Interviewer: A methionine on one of the target's strands has several binder side chains gathered around it. The target is a YabP/YqfC family sporulation protein from Bacillota, possibly a single domain of it.

Target sequence: MNRFEDSDILTKTAELLDLPMDVVAGLPNLELLGDRQLFLSHHQGILSYSDTAIDVNCGALLVRVRGRGLQLLSMTGDEMRIGGTIEGIELTR

Starting 92-residue minibinder: HSVRIEFGVEVQEVMVGGKRAYLIALLRFEEEDGKSEIELAVPPVFVGLDASLEEIYEELVKYIEKNIKDPEEREKLKEVAKEAVEKVRELQ

The two are predicted to dock like this:
């Protein structure tokens, strides 16, 4: 009887099904355009919003964007884009 | 050169300045030559949790008329604003 206690099984299953690792693991994907824009995917909504800090629920991670003049530029149920001057990004479990 | 334009809405409860509010994002979807873009059609709209559904709709229409000049887009966004009000009702 095979045991499925090995976490490597999830990785191999994702590769066989041609799934991106971030979809299988449930992690957000973050892309920075310099310090001026952040593109974020696989979010579960905004928790707190101000021009100096935006907190985003990403399930297992909380993503805090810090800066000045922060503004939401676009948002769907899965993706968002934040503009402004970004001074830091904090990832918390 | 082909362009398709559609409209939608996202509604979330968020914290703004220590107070709970609804964030209402009116969305413009544009597909041009097979490439898709999503942007806010108007600036993000924040309304307090104590606003009536009528007050929310009126605020959304105000933003639409201020920011959108094309009459067809205005009317489509007003229909989306009705959807936004329904989403707020479901959150209550």
């Amino acid at each position: 009887m095979n045991r499925f206690e090995d976490s490597d099984i999830l990785t191999k299953t994702a590769e066989l099904l041609d799934l991106p690792m971030d979809v299988v693991a449930g992690l957000p994907n973050l892309e920075l355009l310099g310090d001026r824009q952040l593109f974020l995917s696989h979010h579960q909504g905004i928790l707190s919003y101000s021009d100096t800090a935006i907190d985003v629920n990403c399930g297992a991670l909380l993503v805090r964007v810090r800066g000045r003049g922060l503004q939401l530029l676009s948002m769907t149920g899965d993706e968002m884009r934040i503009g402004g001057t970004i001074e830091g990004i904090e990832l918390t479990r | 050169h082909s362009v398709r334009i559609e409209f939608g809405v996202e509604v979330q409860e968020v914290m703004v300045g220590g107070k709970r509010a609804y964030l209402i994002a009116l969305l413009r979807f544009e597909e041009e030559d097979g490439k898709s873009e999503i942007e806010l059609a108007v600036p993000p709209v924040f309304v307090g949790l104590d606003a009536s559904l009528e007050e929310i709709y009126e605020e959304l229409v105000k933003y639409i008329e201020k920011n959108i000049k094309d009459p067809e887009e205005r009317e489509k966004l007003k229909e989306v604003a009705k959807e936004a009000v329904e989403k707020v009702r479901e959150l209550q």

How do they meet?

Designer: All structures and binding effects here come from computation, not measurement. That methionine is the target's Met75, contacted by binder Glu10, Gln12, Leu23 and Leu27. The binder's first strand pairs with the target's backbone at Leu47 and Tyr49, and its third strand pairs at Leu73. Each trial swaps binder residues in the reference, the best design so far.

Interviewer: Suppose I claim Leu40Tyr makes a better binder. Do you agree?

Designer: I disagree; it is predicted to bind far worse. Leu40, on the third strand, rests against target Leu72 and Leu73 and makes the backbone hydrogen bonding to Leu73. With tyrosine, no reliable complex emerges. The spot may be tailored to leucine's shape.

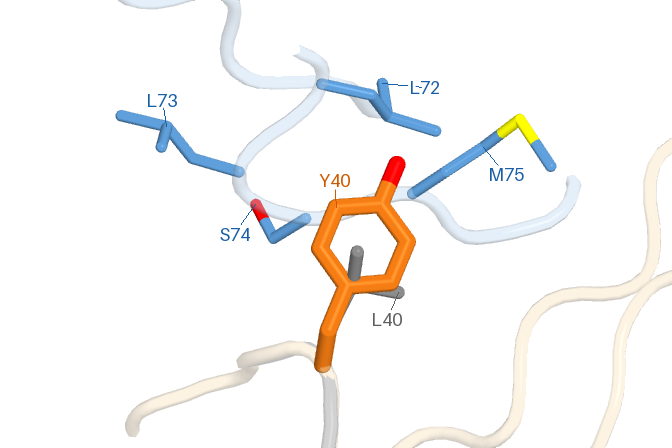
Leu40Tyr overlaid on the earlier pose near target Leu72, Leu73, Ser74 and Met75, with the old side chain gray, the new one orange and the target's residues blue. In every panel, a dashed line is a polar contact in that particular model; only those that persist from model to model count as bonds in the text.

Interviewer: Is Leu27Tyr harmful or helpful?

Designer: Neither, by prediction, so the reference stays. This second-strand position trades contact with target Met75 for Thr76, while binder Leu40 picks up target Ser74. The gains and loss may cancel.

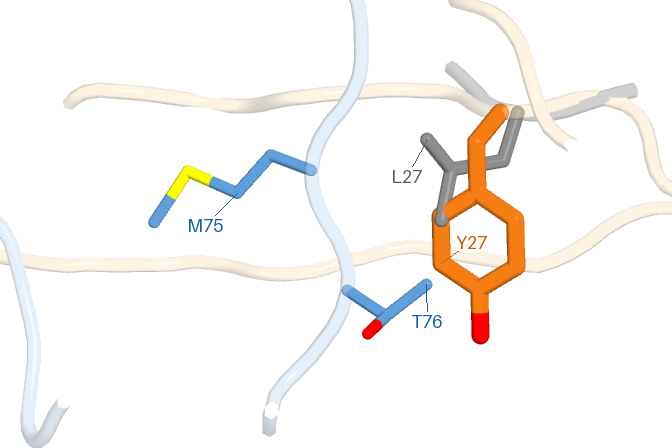
Leu27Tyr with target Met75 and Thr76.

Interviewer: Does Glu10Asp+Glu39Arg make the association less stable?

Designer: Yes, the modelled association is much less stable. Glu10, on the first strand, lies against target Met75 and Thr76 and hydrogen-bonds to the Gly77 backbone; Glu39 only grazes target Leu73 and Ser74. The variant's placement is uncertain. Aspartate may be too short to reach Gly77, though the arginine could also be responsible.

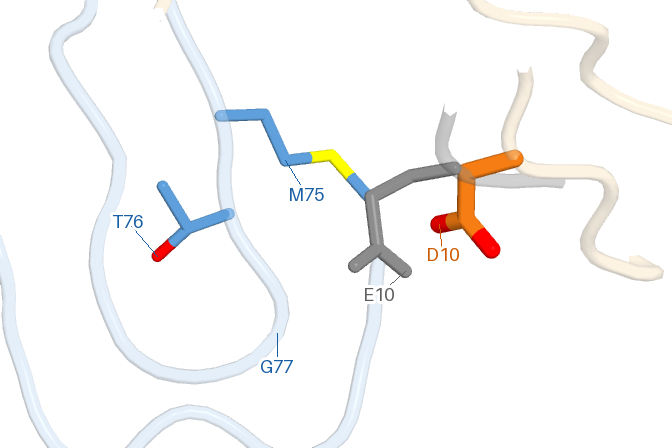
Glu10Asp with target Met75, Thr76 and Gly77.

Interviewer: What outcome do you expect from Pro44Leu?

Designer: Likely impaired binding relative to the reference. Pro44 sits in a loop, just brushing target Tyr49, Gln71 and Leu72, and the leucine version has no dependable pose. Such light contacts explain little; proline's rigid ring may hold the loop in shape.

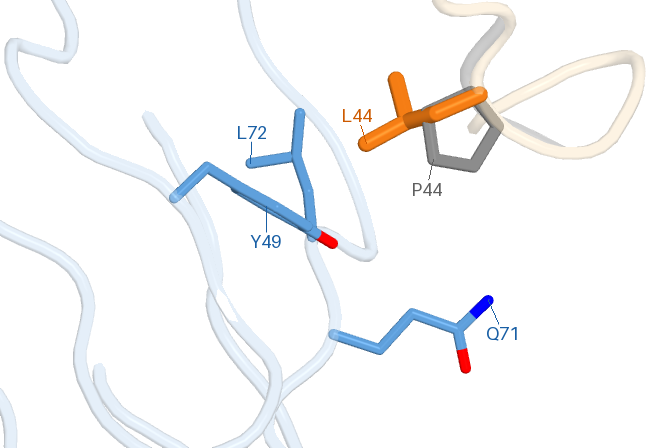
Pro44Leu overlaid on the earlier pose near target Tyr49, Gln71 and Leu72.

Interviewer: Imagine changing only Met15Glu. How does affinity compare?

Designer: Predicted affinity is roughly unchanged, and the reference stands. Both residues hydrogen-bond through their backbone to target Leu47 and Tyr49 and lean on Ser48. Strand pairing uses main-chain atoms, which probably explains why a charge is tolerated.

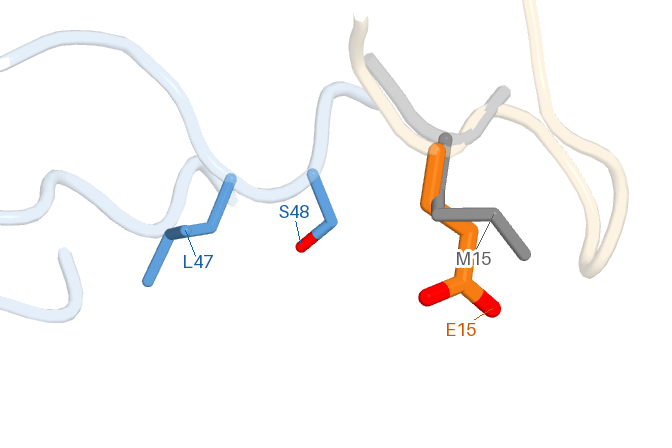
Met15Glu with target Leu47 and Ser48.

Interviewer: Quick question: does Leu23Phe improve binding?

Designer: No, computed binding is far worse. Leu23 reaches from the second strand to target Met75, and phenylalanine leaves the complex poorly defined. A rigid ring may not fit where leucine does.

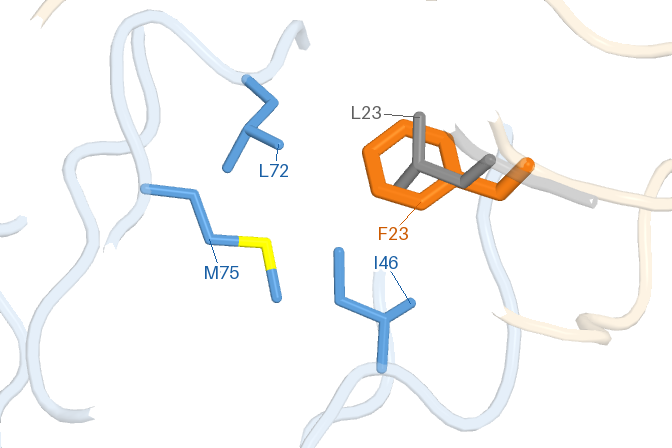
Leu23Phe with target Ile46, Leu72 and Met75.

Interviewer: My claim is that Leu40Phe beats the reference. Agree or disagree?

Designer: Disagree; the prediction is far worse. Leucine's fit against target Leu72 and Leu73 gives way to no credible pose. Phenylalanine lacks tyrosine's hydroxyl, so that polar group alone cannot explain the earlier loss.

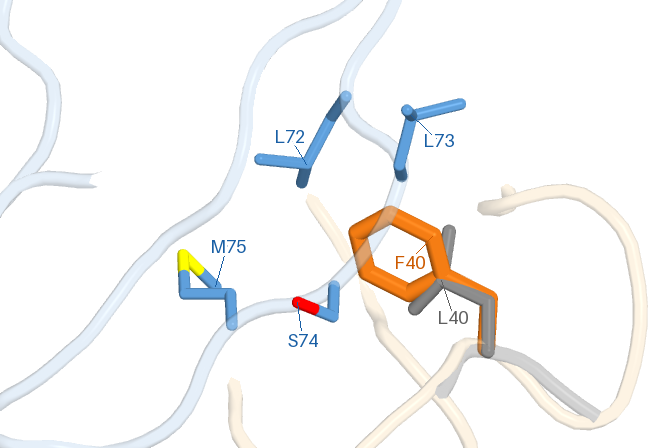
Leu40Phe overlaid on the earlier pose near target Leu72, Leu73, Ser74 and Met75.

Interviewer: Does Met15Ile+Ile38Asp help or harm?

Designer: It apparently helps predicted binding, and becomes the reference. Ile15 keeps the pairing with target Leu47 and Tyr49 and the contact with Ser48. On the third strand, position 38 gives up packing against target Thr76 for a hydrogen bond to Ser74. Aspartate suits a hydroxyl partner and isoleucine favors strands, so either swap could contribute.

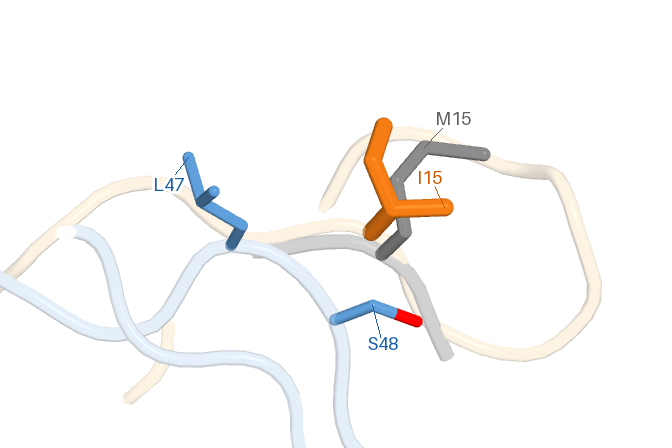
Met15Ile with target Leu47 and Ser48.

Interviewer: Is the association less stable with Glu10Lys+Gln12Lys?

Designer: Yes, drastically so in the prediction, with no trustworthy pose. Glu10 hydrogen-bonds to the target's Gly77 backbone. Its strand neighbor Gln12 does the same with target Ile46, while nestling against Gly45, Ile46 and Met75. Lysine's side chain cannot accept hydrogen bonds, and two nearby positive charges may repel, but the swaps cannot be judged separately.

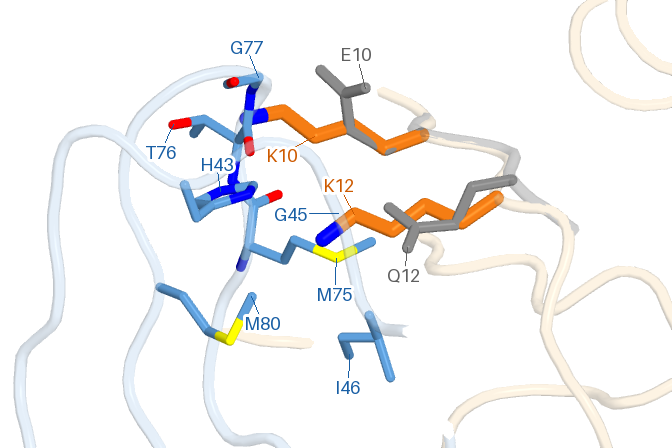
Glu10Lys+Gln12Lys overlaid on the earlier pose near target His43, Gly45, Ile46, Met75, Thr76, Gly77 and Met80.

Interviewer: Give me the expected result for Glu10Leu+Ile15Ser.

Designer: Binding is likely impaired, and the docking becomes uncertain. Leucine cannot make Glu10's side-chain hydrogen bond to target Gly77. Serine offers target Ser48 less surface than isoleucine and may weaken the paired strand. Either could account for it.

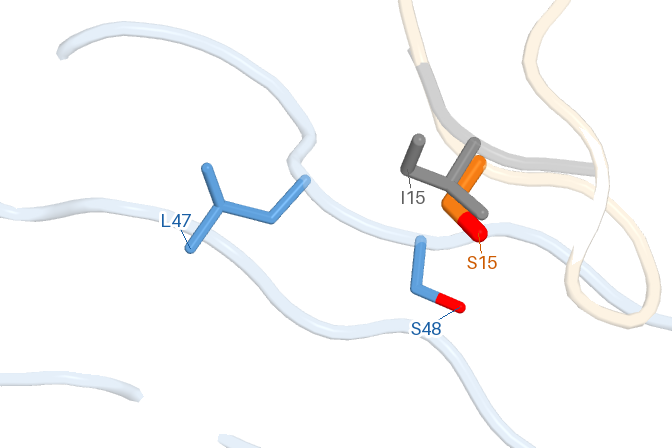
Ile15Ser with target Leu47 and Ser48.

Interviewer: Picture the reference with just Asp38Glu. What happens to affinity?

Designer: Predicted affinity is lower. Glutamate still touches target Ser74 but loses the hydrogen bond, and its charge lies near target Glu79. The extra methylene seems to overshoot the serine, and repulsion may add to the cost.

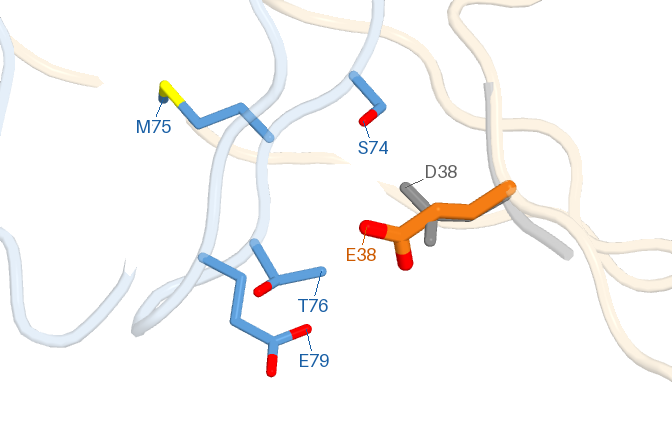
Asp38Glu with target Ser74, Met75, Thr76 and Glu79.

Interviewer: Briefly, does Leu40Phe+Pro44Val bind better?

Designer: No, it is modelled as far worse, without a settled pose. It replaces both the leucine lying on target Leu72 and Leu73 and the proline skimming target Tyr49 and Leu72. Phenylalanine is already damaging alone, so this says little about valine.

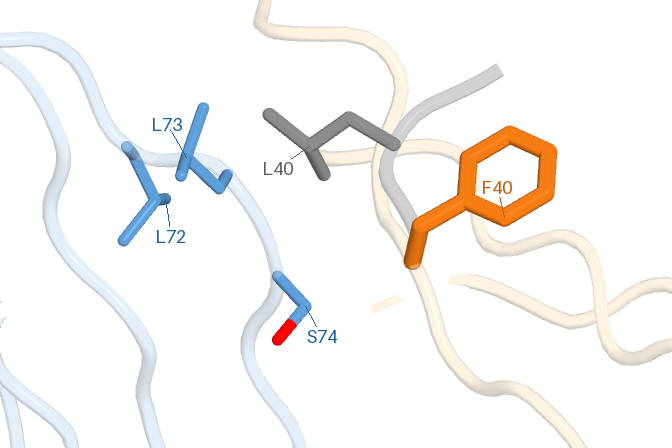
Leu40Phe overlaid on the earlier pose near target Leu72, Leu73 and Ser74.

Interviewer: I claim Gln12Glu+Leu40Ile is a better binder. Agreed?

Designer: No, expected binding is far worse, and no clear arrangement emerges. Glutamate lacks the amide that lets Gln12 donate a hydrogen bond, which could cost the link to target Ile46. Isoleucine matches leucine's size but branches nearer the backbone, perhaps fitting poorly against target Leu72 and Leu73. I cannot apportion the loss.

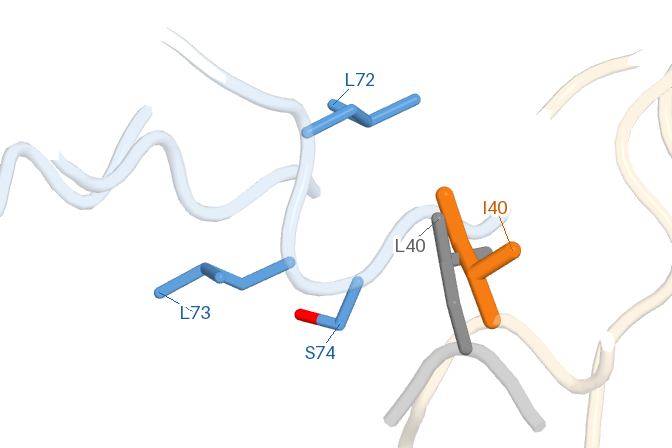
Leu40Ile with target Leu72, Leu73 and Ser74.

Interviewer: Harmful or helpful: Val16Ala+Leu40Lys?

Designer: Very harmful, the prediction suggests, and the binder has no convincing placement. Val16, on the first strand, only skims target Tyr49, whereas lysine brings a charge to the position facing target Leu72 and Leu73. I suspect the lysine, though alanine is not cleared.

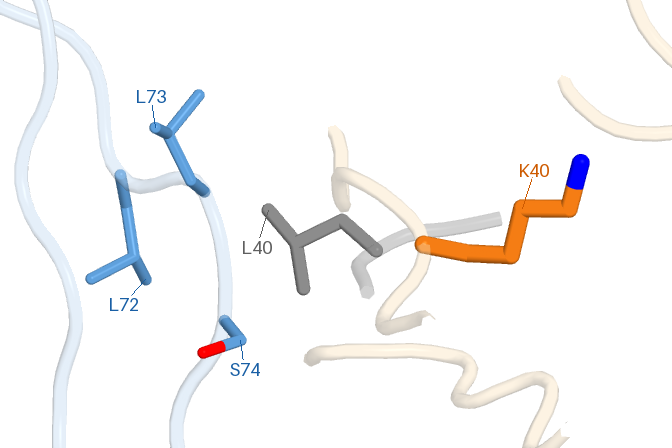
Leu40Lys overlaid on the earlier pose near target Leu72, Leu73 and Ser74.

Interviewer: Does Leu27Ile destabilize the association?

Designer: No, the computed association becomes more stable, making this the new reference. Leucine packs against target Met75, while isoleucine only brushes Met75 and Thr76, so the contacts don't explain the gain. Its branched side chain may steady the binder's strand.

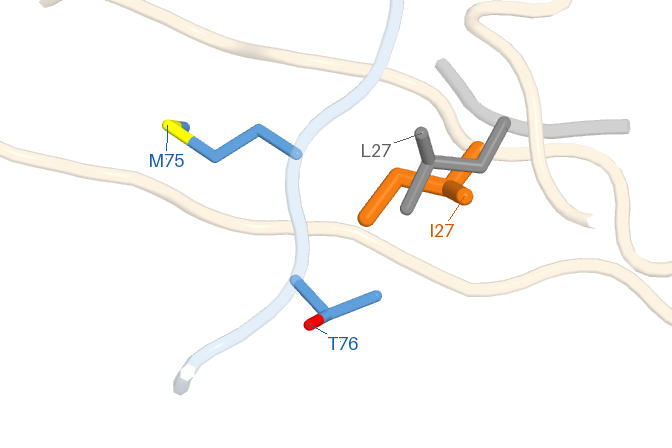
Leu27Ile with target Met75 and Thr76.

Interviewer: What is the forecast for Glu13Arg+Leu23Ile?

Designer: Binding is likely much impaired. Position 13, on the first strand, grazes target Ile46 before and after. Position 23 shifts its light contacts from target Ile46 and Met75 to Ile46, Tyr49 and Leu72. Binder Gln12 stops packing against Ile46, while Asp38 gains a backbone hydrogen bond to target Ser74. Disturbing Gln12 may matter, but these small shifts hardly explain so large a drop.

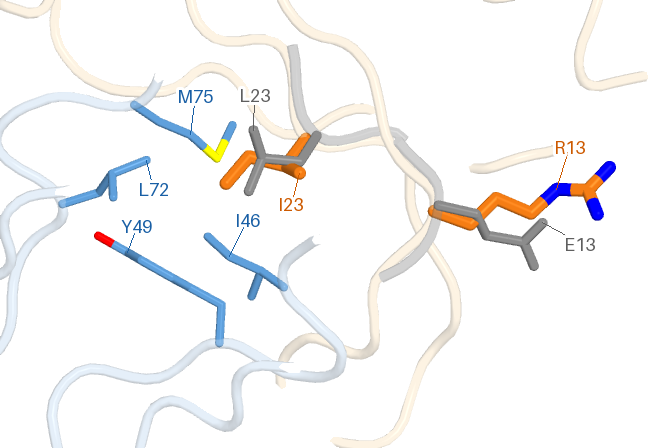
Glu13Arg+Leu23Ile with target Ile46, Tyr49, Leu72 and Met75.

Interviewer: Imagine Leu40Phe as the only change to the current reference. How does affinity compare?

Designer: Predicted affinity is far lower. Leu40 now touches target Ser74 as well as Leu72 and Leu73, and the ring again leaves the pose unresolved. The swaps adopted elsewhere do not seem to accommodate it.

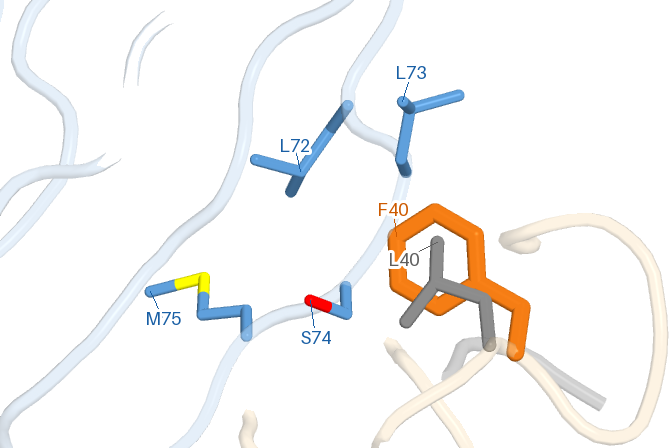
Leu40Phe with target Leu72, Leu73, Ser74 and Met75.

Interviewer: Quickly, does Val16Glu+Ala21Val bind the target better?

Designer: Yes, predicted binding goes up, and both swaps join the reference. Glu16 lies against target Tyr49, which valine scarcely reaches; its longer chain can extend along the ring. Position 21 has no persistent target contact either way, but valine could firm up the second strand, so neither swap gets sole credit.

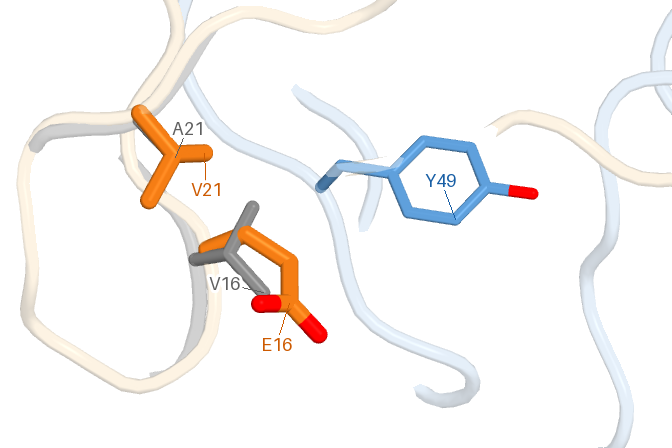
Val16Glu+Ala21Val with target Tyr49.

Interviewer: Agree or disagree that Glu6Ser+Glu39Met makes a better binder?

Designer: Disagree; it is predicted to be about equal, so the reference stays. Position 6 has no lasting target contact, and position 39 merely grazes target Leu73 and Ser74 with either residue. Both charges appear dispensable.

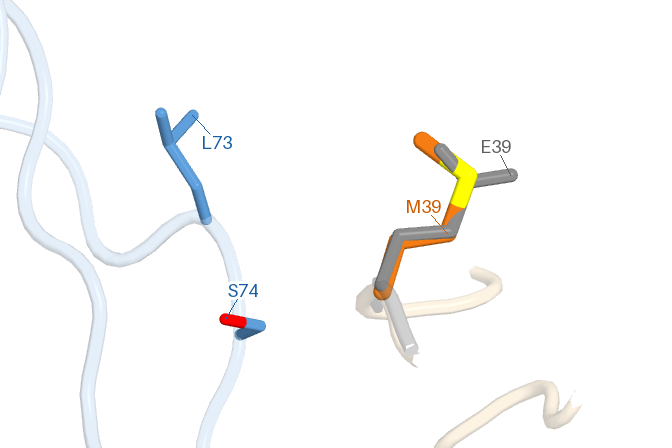
Glu39Met with target Leu73 and Ser74.

Interviewer: Which design is best overall?

Designer: The one carrying Met15Ile+Val16Glu+Ala21Val+Leu27Ile+Ile38Asp. It is predicted to bind far better than the start, with a confidently modelled interface.

Final sequence: HSVRIEFGVEVQEVIEGGKRVYLIALIRFEEEDGKSEDELAVPPVFVGLDASLEEIYEELVKYIEKNIKDPEEREKLKEVAKEAVEKVRELQ

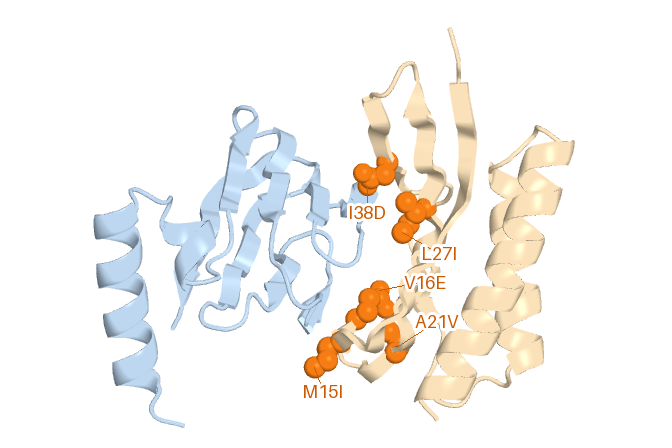
The whole final complex, with the target pale blue, the binder pale orange and side chains that differ from the start as orange spheres.

Interviewer: What does this target want from a binder?

Designer: The predictions favor backbone pairing on two fronts: binder position 15 with target Leu47 and Tyr49, and position 40 with target Leu73. Position 15 accepts varied side chains, but at 40 only leucine fares well among those tried.

They also favor keeping binder Glu10 and Gln12, which flank target Met75 and hydrogen-bond to the Gly77 and Ile46 backbones, although both are only ever swapped alongside something else. Short, polar Asp38 suits target Ser74, even though it too ends up near Glu79's negative charge. Branched Ile27 is preferred beside Met75 and Thr76. Binder Val14 on target Ile46, Phe29 on Thr76, and Glu16 and Phe46 on Tyr49 complete the packing.

The predictions argue against rings at binder positions 23 and 40, lengthening Asp38 to glutamate, and disturbing the loop's Pro44.